# A minibinder against the Scalindua periplasmic heavy metal sensor

The target was the periplasmic heavy metal sensor from Scalindua.

Target sequence: MSARLKQVLYSVGIVGAMLLTSNVYSQPKGNNTNRHDQMREEMKAKMQEVFKQLDLSPEQEEQLQAHRKNHRGQTGEFREILKAKRETLKNELQKEELNMEEIYKIHNELKGLHSKKADHRLEGILEVRKILTAEQFRKFCELRKEMRSMKRKGKRKEFY

Starting binder: QSKLFLILLEIFLEILSYFSPNVPEFDPDSEDESFSGFAGSDDAEIFRMAREFYLEALEEEAQ

A model of the two together, with the target as the first chain:
């Protein structure tokens, strides 16, 4: 439920007003801006290093590009269909007399679409795994761990 | 070179968002660019930063 709700809010842009506040102002003053910029650049450099270490073949690069195009197109189709269904449900909920049968019908259609979209997301990851070797794919998993470690070390240095 | 960085960033963001319950789905064509600074988890902060790198790379490709 929580993850699905966040996905809906992200897709329709409802979260925007809450994102105007920045946590940067909650950090101690001093060299924090320079350290934040240094942290950002270190993390970007690490990502570039790991991506270079993948040592992708030209064939793998071509396959990933084709996958990216196809998968993005399908993601867009889900986004538009979900948007239209949510708008229809919102209009039903605004009627003076509610048609409960229609409301639950639309709700059930939305549930099915979210399920299909979850499948689409996994299938996208599986396609990448088919293009990459297991070792290359594991480097993506390790990159997340490395990013978390760099973030935690930077946070501790800032606190001390 | 920058095309490859863009492709791999997109893939990284998709994988990160799939496995992180506090991170919204990455949609490279979404008009909603307002997600920034919101989440307090490490994964959400990594997502925001990586998404910034992705948007920067997109601007470079558009030139």

All structures and binding effects came from computer models, and none was measured.

## The binder's loop and the edges of its helices

The first mutant, S30A+F35P, left the modelled interaction about as strong as that of the starting binder, which remained the parent sequence. Binder position 30 only grazed target R79 with either side chain, and proline gave up a marginal contact with target L19, so little seemed to be at stake.

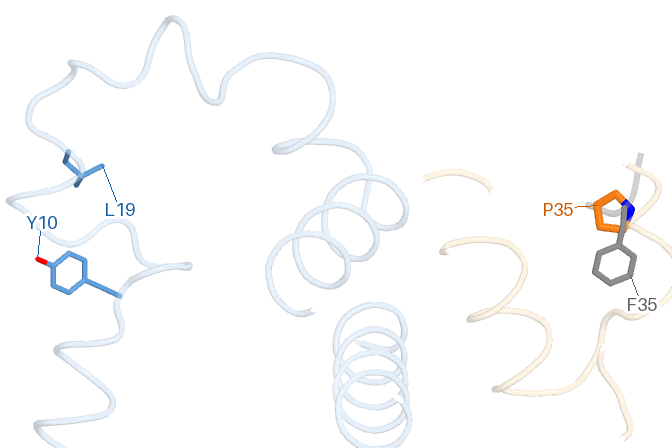
F35P with target Y10 and L19, showing the old side chain in gray, the new one in orange and target residues in blue. Each close-up shows one of several predicted models, with close polar atoms joined by dashes; the text counts only contacts that most of the models share.

L9V+D27N+D29F+S34A also made no appreciable difference to predicted binding and was not kept. The binder's loop lost salt bridges to target R79 and R72, but N27 hydrogen-bonded to R79 and F29 lay along the target from R72 to R79, perhaps compensating. Valine preserved the leucine's contacts with target M47 and F51.

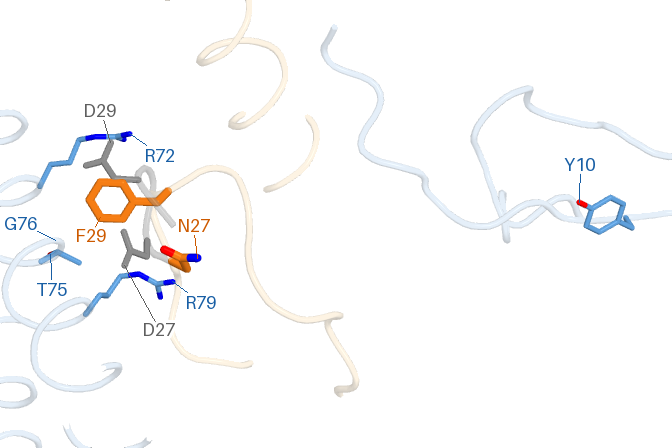
D29F and D27N with target R72, T75, G76 and R79.

I7F+S20D+D32H+F53Y was expected to be a weaker binder. In a shifted pose, binder position 7 exchanged target L64 for R68, while the tyrosine hydrogen-bonded to target Q48 and left target R40. Binder E56 lost its salt bridge to R40 too. These losses may have outweighed the new bond, though no substitution was tested alone.

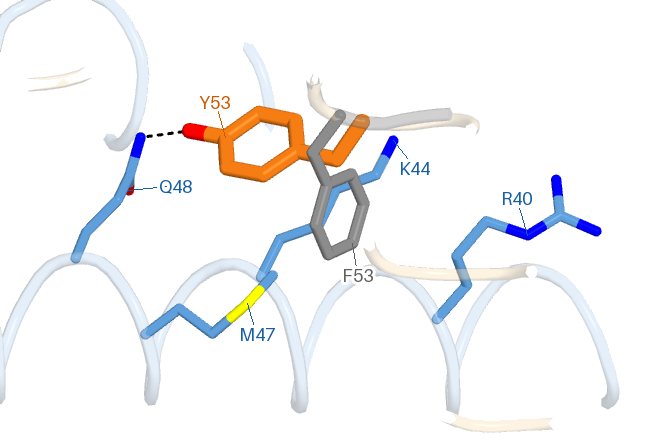
F53Y with target R40, K44, M47 and Q48.

## The hydrophobic centre and its charged rim

With F12Y+P21M+D42S+E56M, the modelled interaction got much weaker. Binder F12 had sat among target M47, F140, L143, R144 and M147. Tyrosine hydrogen-bonded to the R144 backbone but lost M147, and its hydroxyl may have suited this greasy pocket poorly. The pose moved and E56M removed salt bridges to target R40 and K44, so the cost may have been shared.

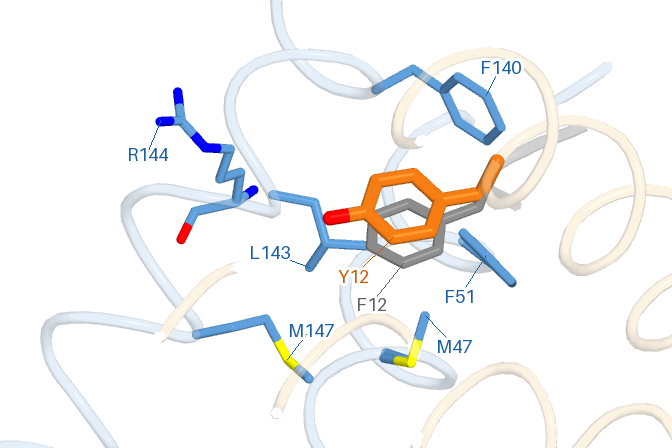
F12Y with target M47, F140, L143, R144 and M147.

K3E+F5Y+E33V+E45Y strengthened the modelled interaction and became the parent sequence. Binder K3 had lacked a stable partner, whereas glutamate paired with target R68. At binder position 45, tyrosine gave up a salt bridge to target K151 but stayed against that residue and reached target H36, M39 and M43. Binder Y5 kept target Q48 and F51, and binder V33 made no lasting contact. The new charge pair and the ring's cover of the methionines were both plausible contributors.

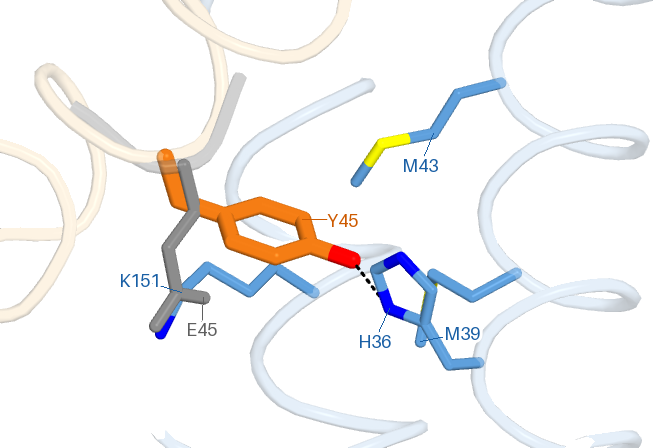
E45Y with target H36, M39, M43 and K151.

Predicted binding fell sharply with L4Q+F12S+D43G+Y54F. Of the pocket that binder F12 had filled, serine reached only target F140, and glycine abolished the salt bridge from binder D43 to target R144. Emptying a hydrophobic pocket was probably costly, and glycine may also have loosened the binder's second helix.

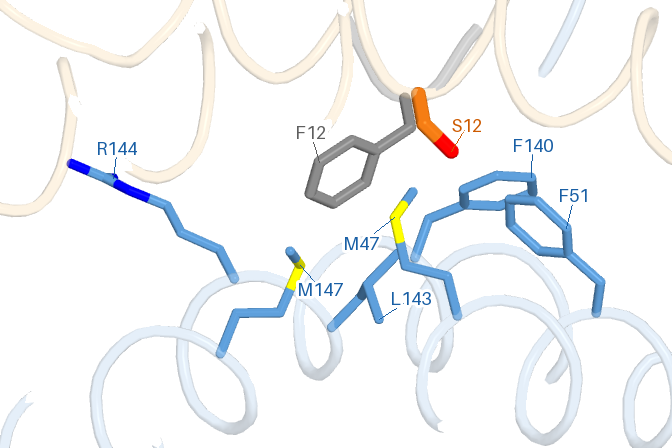
F12S with target M47, F140, L143, R144 and M147.

## The binder's second helix

A39K+I46L was expected to bind about as well as the parent sequence, which was retained. The lysine found no regular partner. Leucine kept the isoleucine's contacts with target M147 and R148 and added target M43, suggesting that either aliphatic shape fitted.

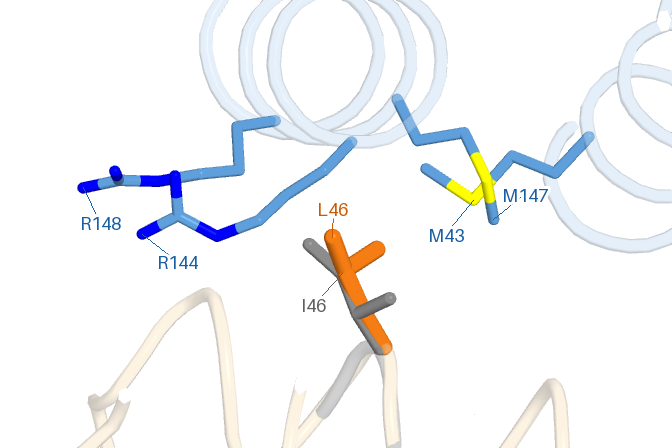
I46L with target M43, M147 and R148.

For E3S+V33D+I46L+F53L, the modelled interaction was again essentially unchanged. Serine dropped the salt bridge to target R68, so that pair appeared dispensable here. Binder L53 lost target M43 and M47, but binder L46 and M49 both picked up M43, possibly making up for the missing ring.

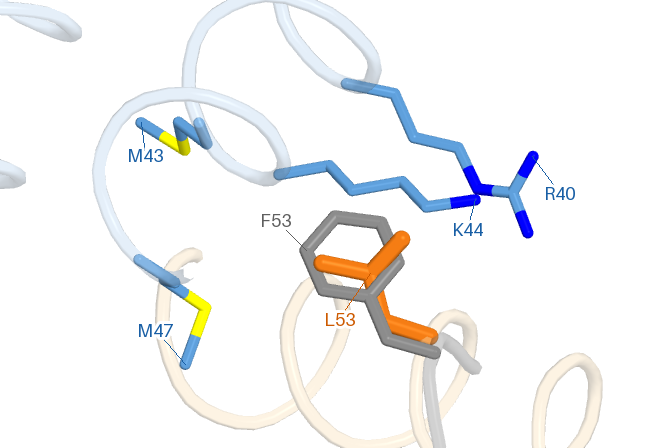
F53L with target R40, M43, K44 and M47.

S17D+F53D+Y54Q+L55I gave a far weaker modelled interaction. The aspartates formed salt bridges to target R121 and R40, and the isoleucine met target V15. However, binder position 53 no longer covered target M43 and M47, and binder L9 and I15 lost target F51 and I125, respectively. New charge pairs apparently could not replace that nonpolar packing.

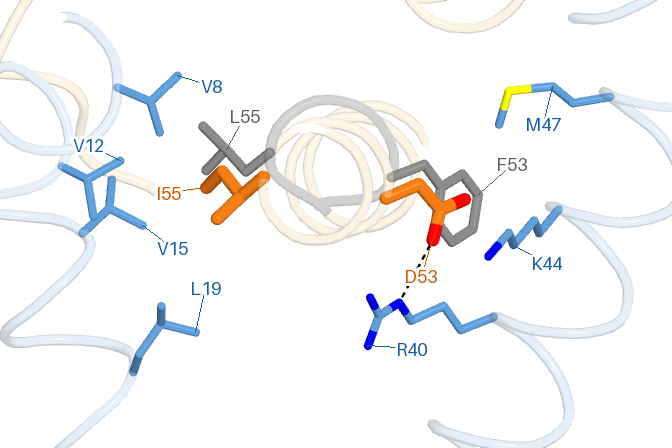
F53D and L55I with target V12, V15, R40, K44 and M47.

## The middle of the binder's first helix

L9F+L16E was predicted to bind more weakly. Phenylalanine still met target M47 and F51, and glutamate added a salt bridge to target R144, yet the pose shifted and binder F12 lost target R144 and M147. Either the extra bulk or the new charge could have disturbed the seating of that ring.

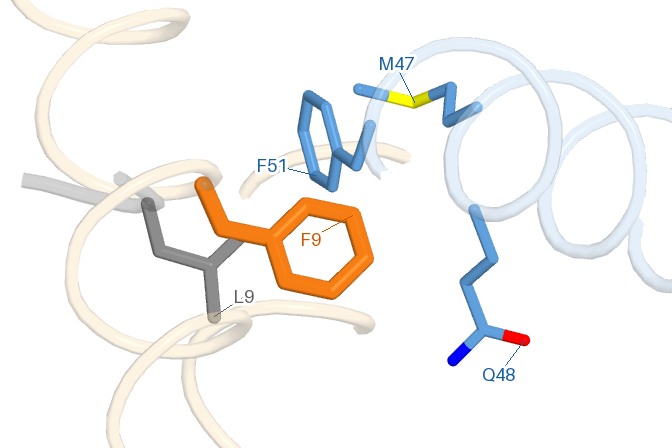
L9F with target M47, Q48 and F51.

## Along the second helix

D32G+L55E had little effect on predicted binding. Binder position 32 had no persistent target contact before or after, and binder L55 had only brushed target V12, which probably explained why a charge was tolerated there.

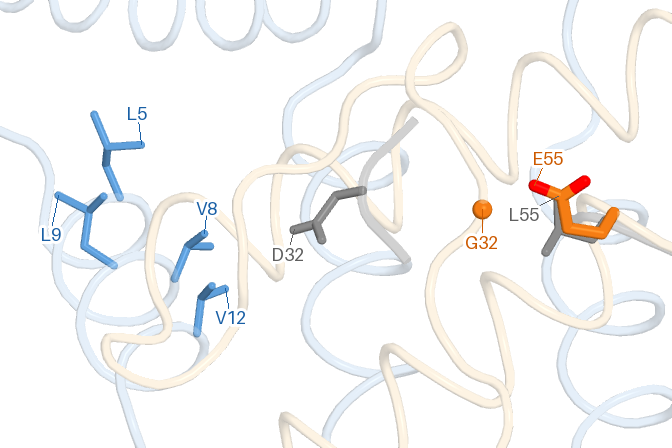
L55E and D32G with target L5, V8, L9 and V12.

The modelled interaction also held level with I46L+A62S. Leucine again added target M43, this time in a shifted pose, while binder position 62 stayed out of the interface. As in the earlier mutants carrying I46L, the extra contact brought no evident benefit.

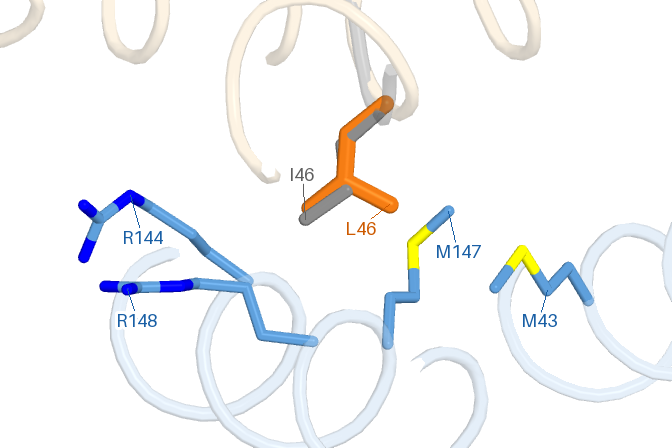
I46L with target M43, R144, M147 and R148.

D42E+M49Q was expected to be neither a stronger nor a weaker binder. Binder D42 had paired with target R148, K151 and R152, and glutamate kept the arginines, so this basic patch seemed to accept either acid. Glutamine stayed against target R40 but lost target H36.

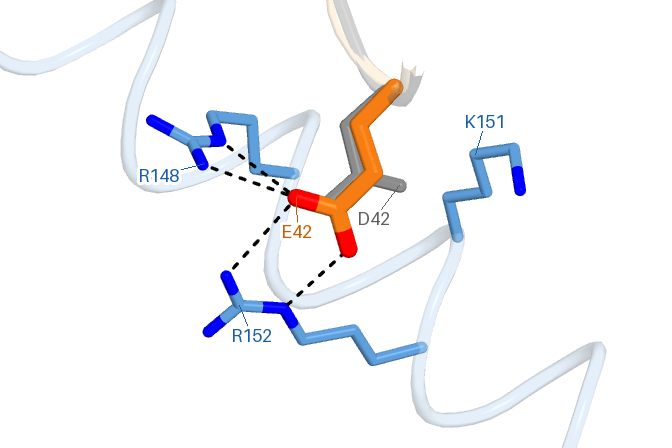
D42E with target R148, K151 and R152.

E3I+Y45P+R51Y+Y54D weakened the modelled interaction. Proline lost the tyrosine's reach to target H36 and M39 and, lacking a backbone amide hydrogen, may have strained the helix. Isoleucine could not pair with target R68. Although binder D54 gained a salt bridge to target K44, the pose moved, separating binder F12 from target M147 and binder I15 from target F137.

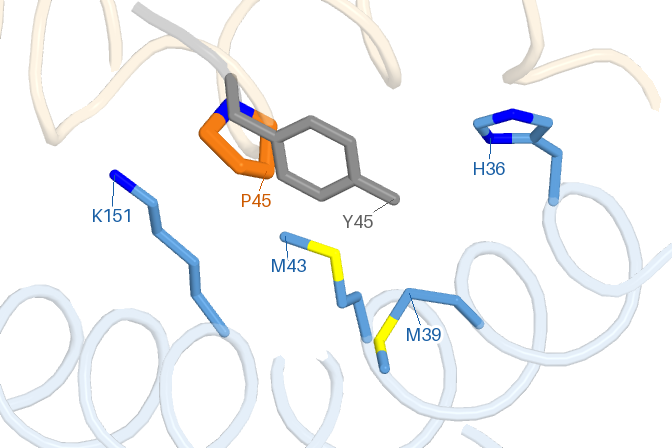
Y45P with target H36, M39, M43 and K151.

## The helix ends near the binder's termini

L4I+F38Y left predicted binding about where it was. Isoleucine lay against target L56 and E61 as leucine had, and binder position 38 did not engage the target with either ring. Binder I11 slipped away from target L64 at no apparent cost.

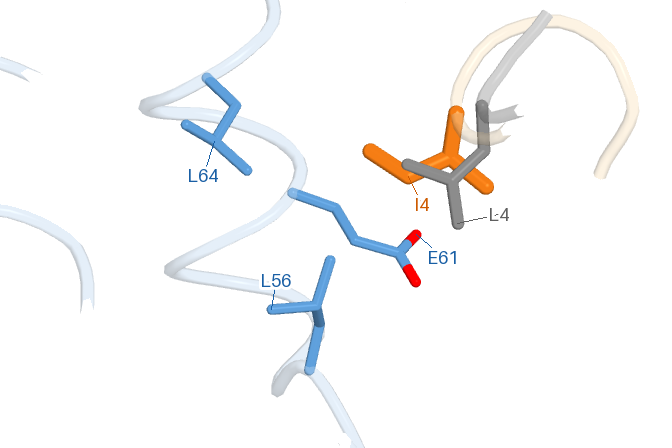
L4I with target L56, E61 and L64.

Y5F+F38Y+R48K+L58E was likewise neutral for the modelled interaction. Phenylalanine kept target Q48 and F51, suggesting that binder position 5 did not need a hydroxyl. Binder E58 gained a salt bridge to target R72 while binder E56 lost one to target K44, and such gains and losses may have cancelled.

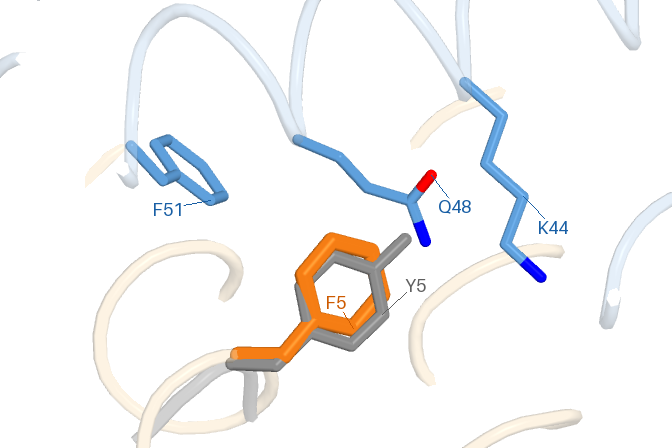
Y5F with target K44, Q48 and F51.

Q1S+F53I was expected to be a stronger binder and became the parent sequence. Binder position 1 had no lasting target contact either way, making F53I the likelier cause, though it was not isolated. Isoleucine kept target R40, M43 and K44 and released M47, while binder M49 gained target M39 and M43. The branched side chain may have let the helix settle against these methionines. Leucine at position 53, in a neutral mutant, had not held M43.

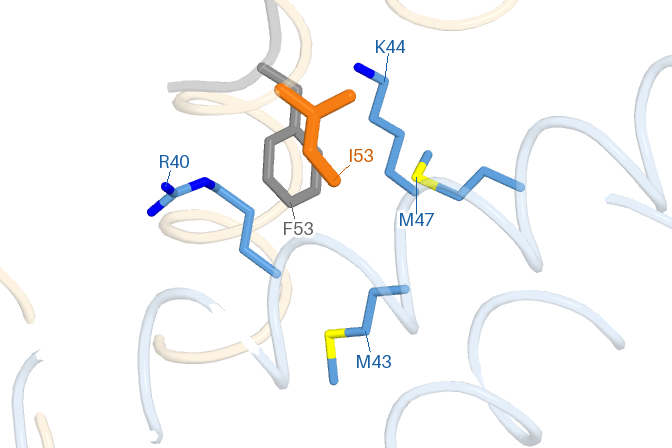
F53I with target R40, M43, K44 and M47.

On this parent sequence, L4I+F38Y again produced no clear change in predicted binding and was not kept. Isoleucine exchanged target L56 for Q65, to which binder E3 now hydrogen-bonded, and the tyrosine remained without a partner.

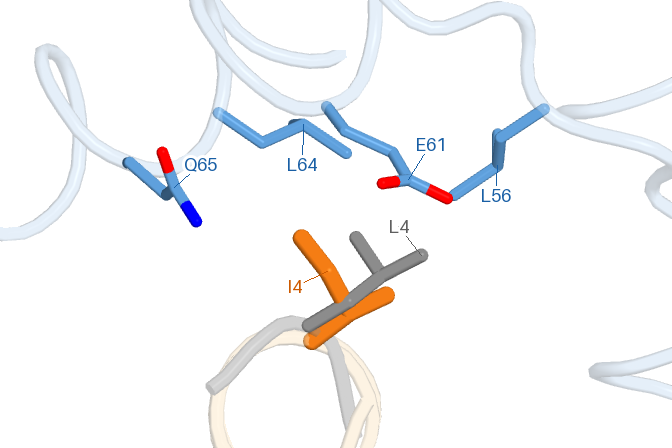
L4I with target L56, E61, L64 and Q65.

## What the target wants from a binder

The best design overall carried Q1S+K3E+F5Y+E33V+E45Y+F53I. Its interface was modelled with confidence, and it was expected to be a stronger binder than the starting sequence.

Final binder: SSELYLILLEIFLEILSYFSPNVPEFDPDSEDVSFSGFAGSDDAYIFRMAREIYLEALEEEAQ

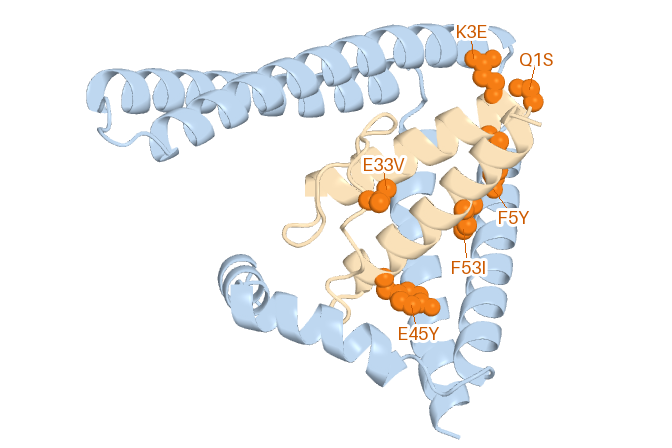
The final complex, with the target in pale blue, the binder in pale orange and side chains that differ from the start as orange spheres.

The predictions favored a nonpolar face on the binder's first helix, built from L4, I7, L8, L9, I11 and I15 around F12, whose ring sat among target M47, F140, L143 and M147. On the second helix, they favored Y45, isoleucine or leucine at 46, and I53 against the target's methionine-rich surface. Around this core, binder acids matched the target's basic rim: E3 and E10 at R68, D42 at R148, D43 at R144, E52 at R40 and E56 at K44.

The binder's loop tolerated varied substitutions. Mutants with weaker predicted binding carried, among other changes, a hydroxyl-bearing residue at binder position 12, phenylalanine at 7 or 9, proline at 45, or tyrosine or aspartate at 53. None of these was tested alone, but together the predictions favored avoiding them and keeping hydrophobic packing intact rather than trading it for another salt bridge or hydrogen bond.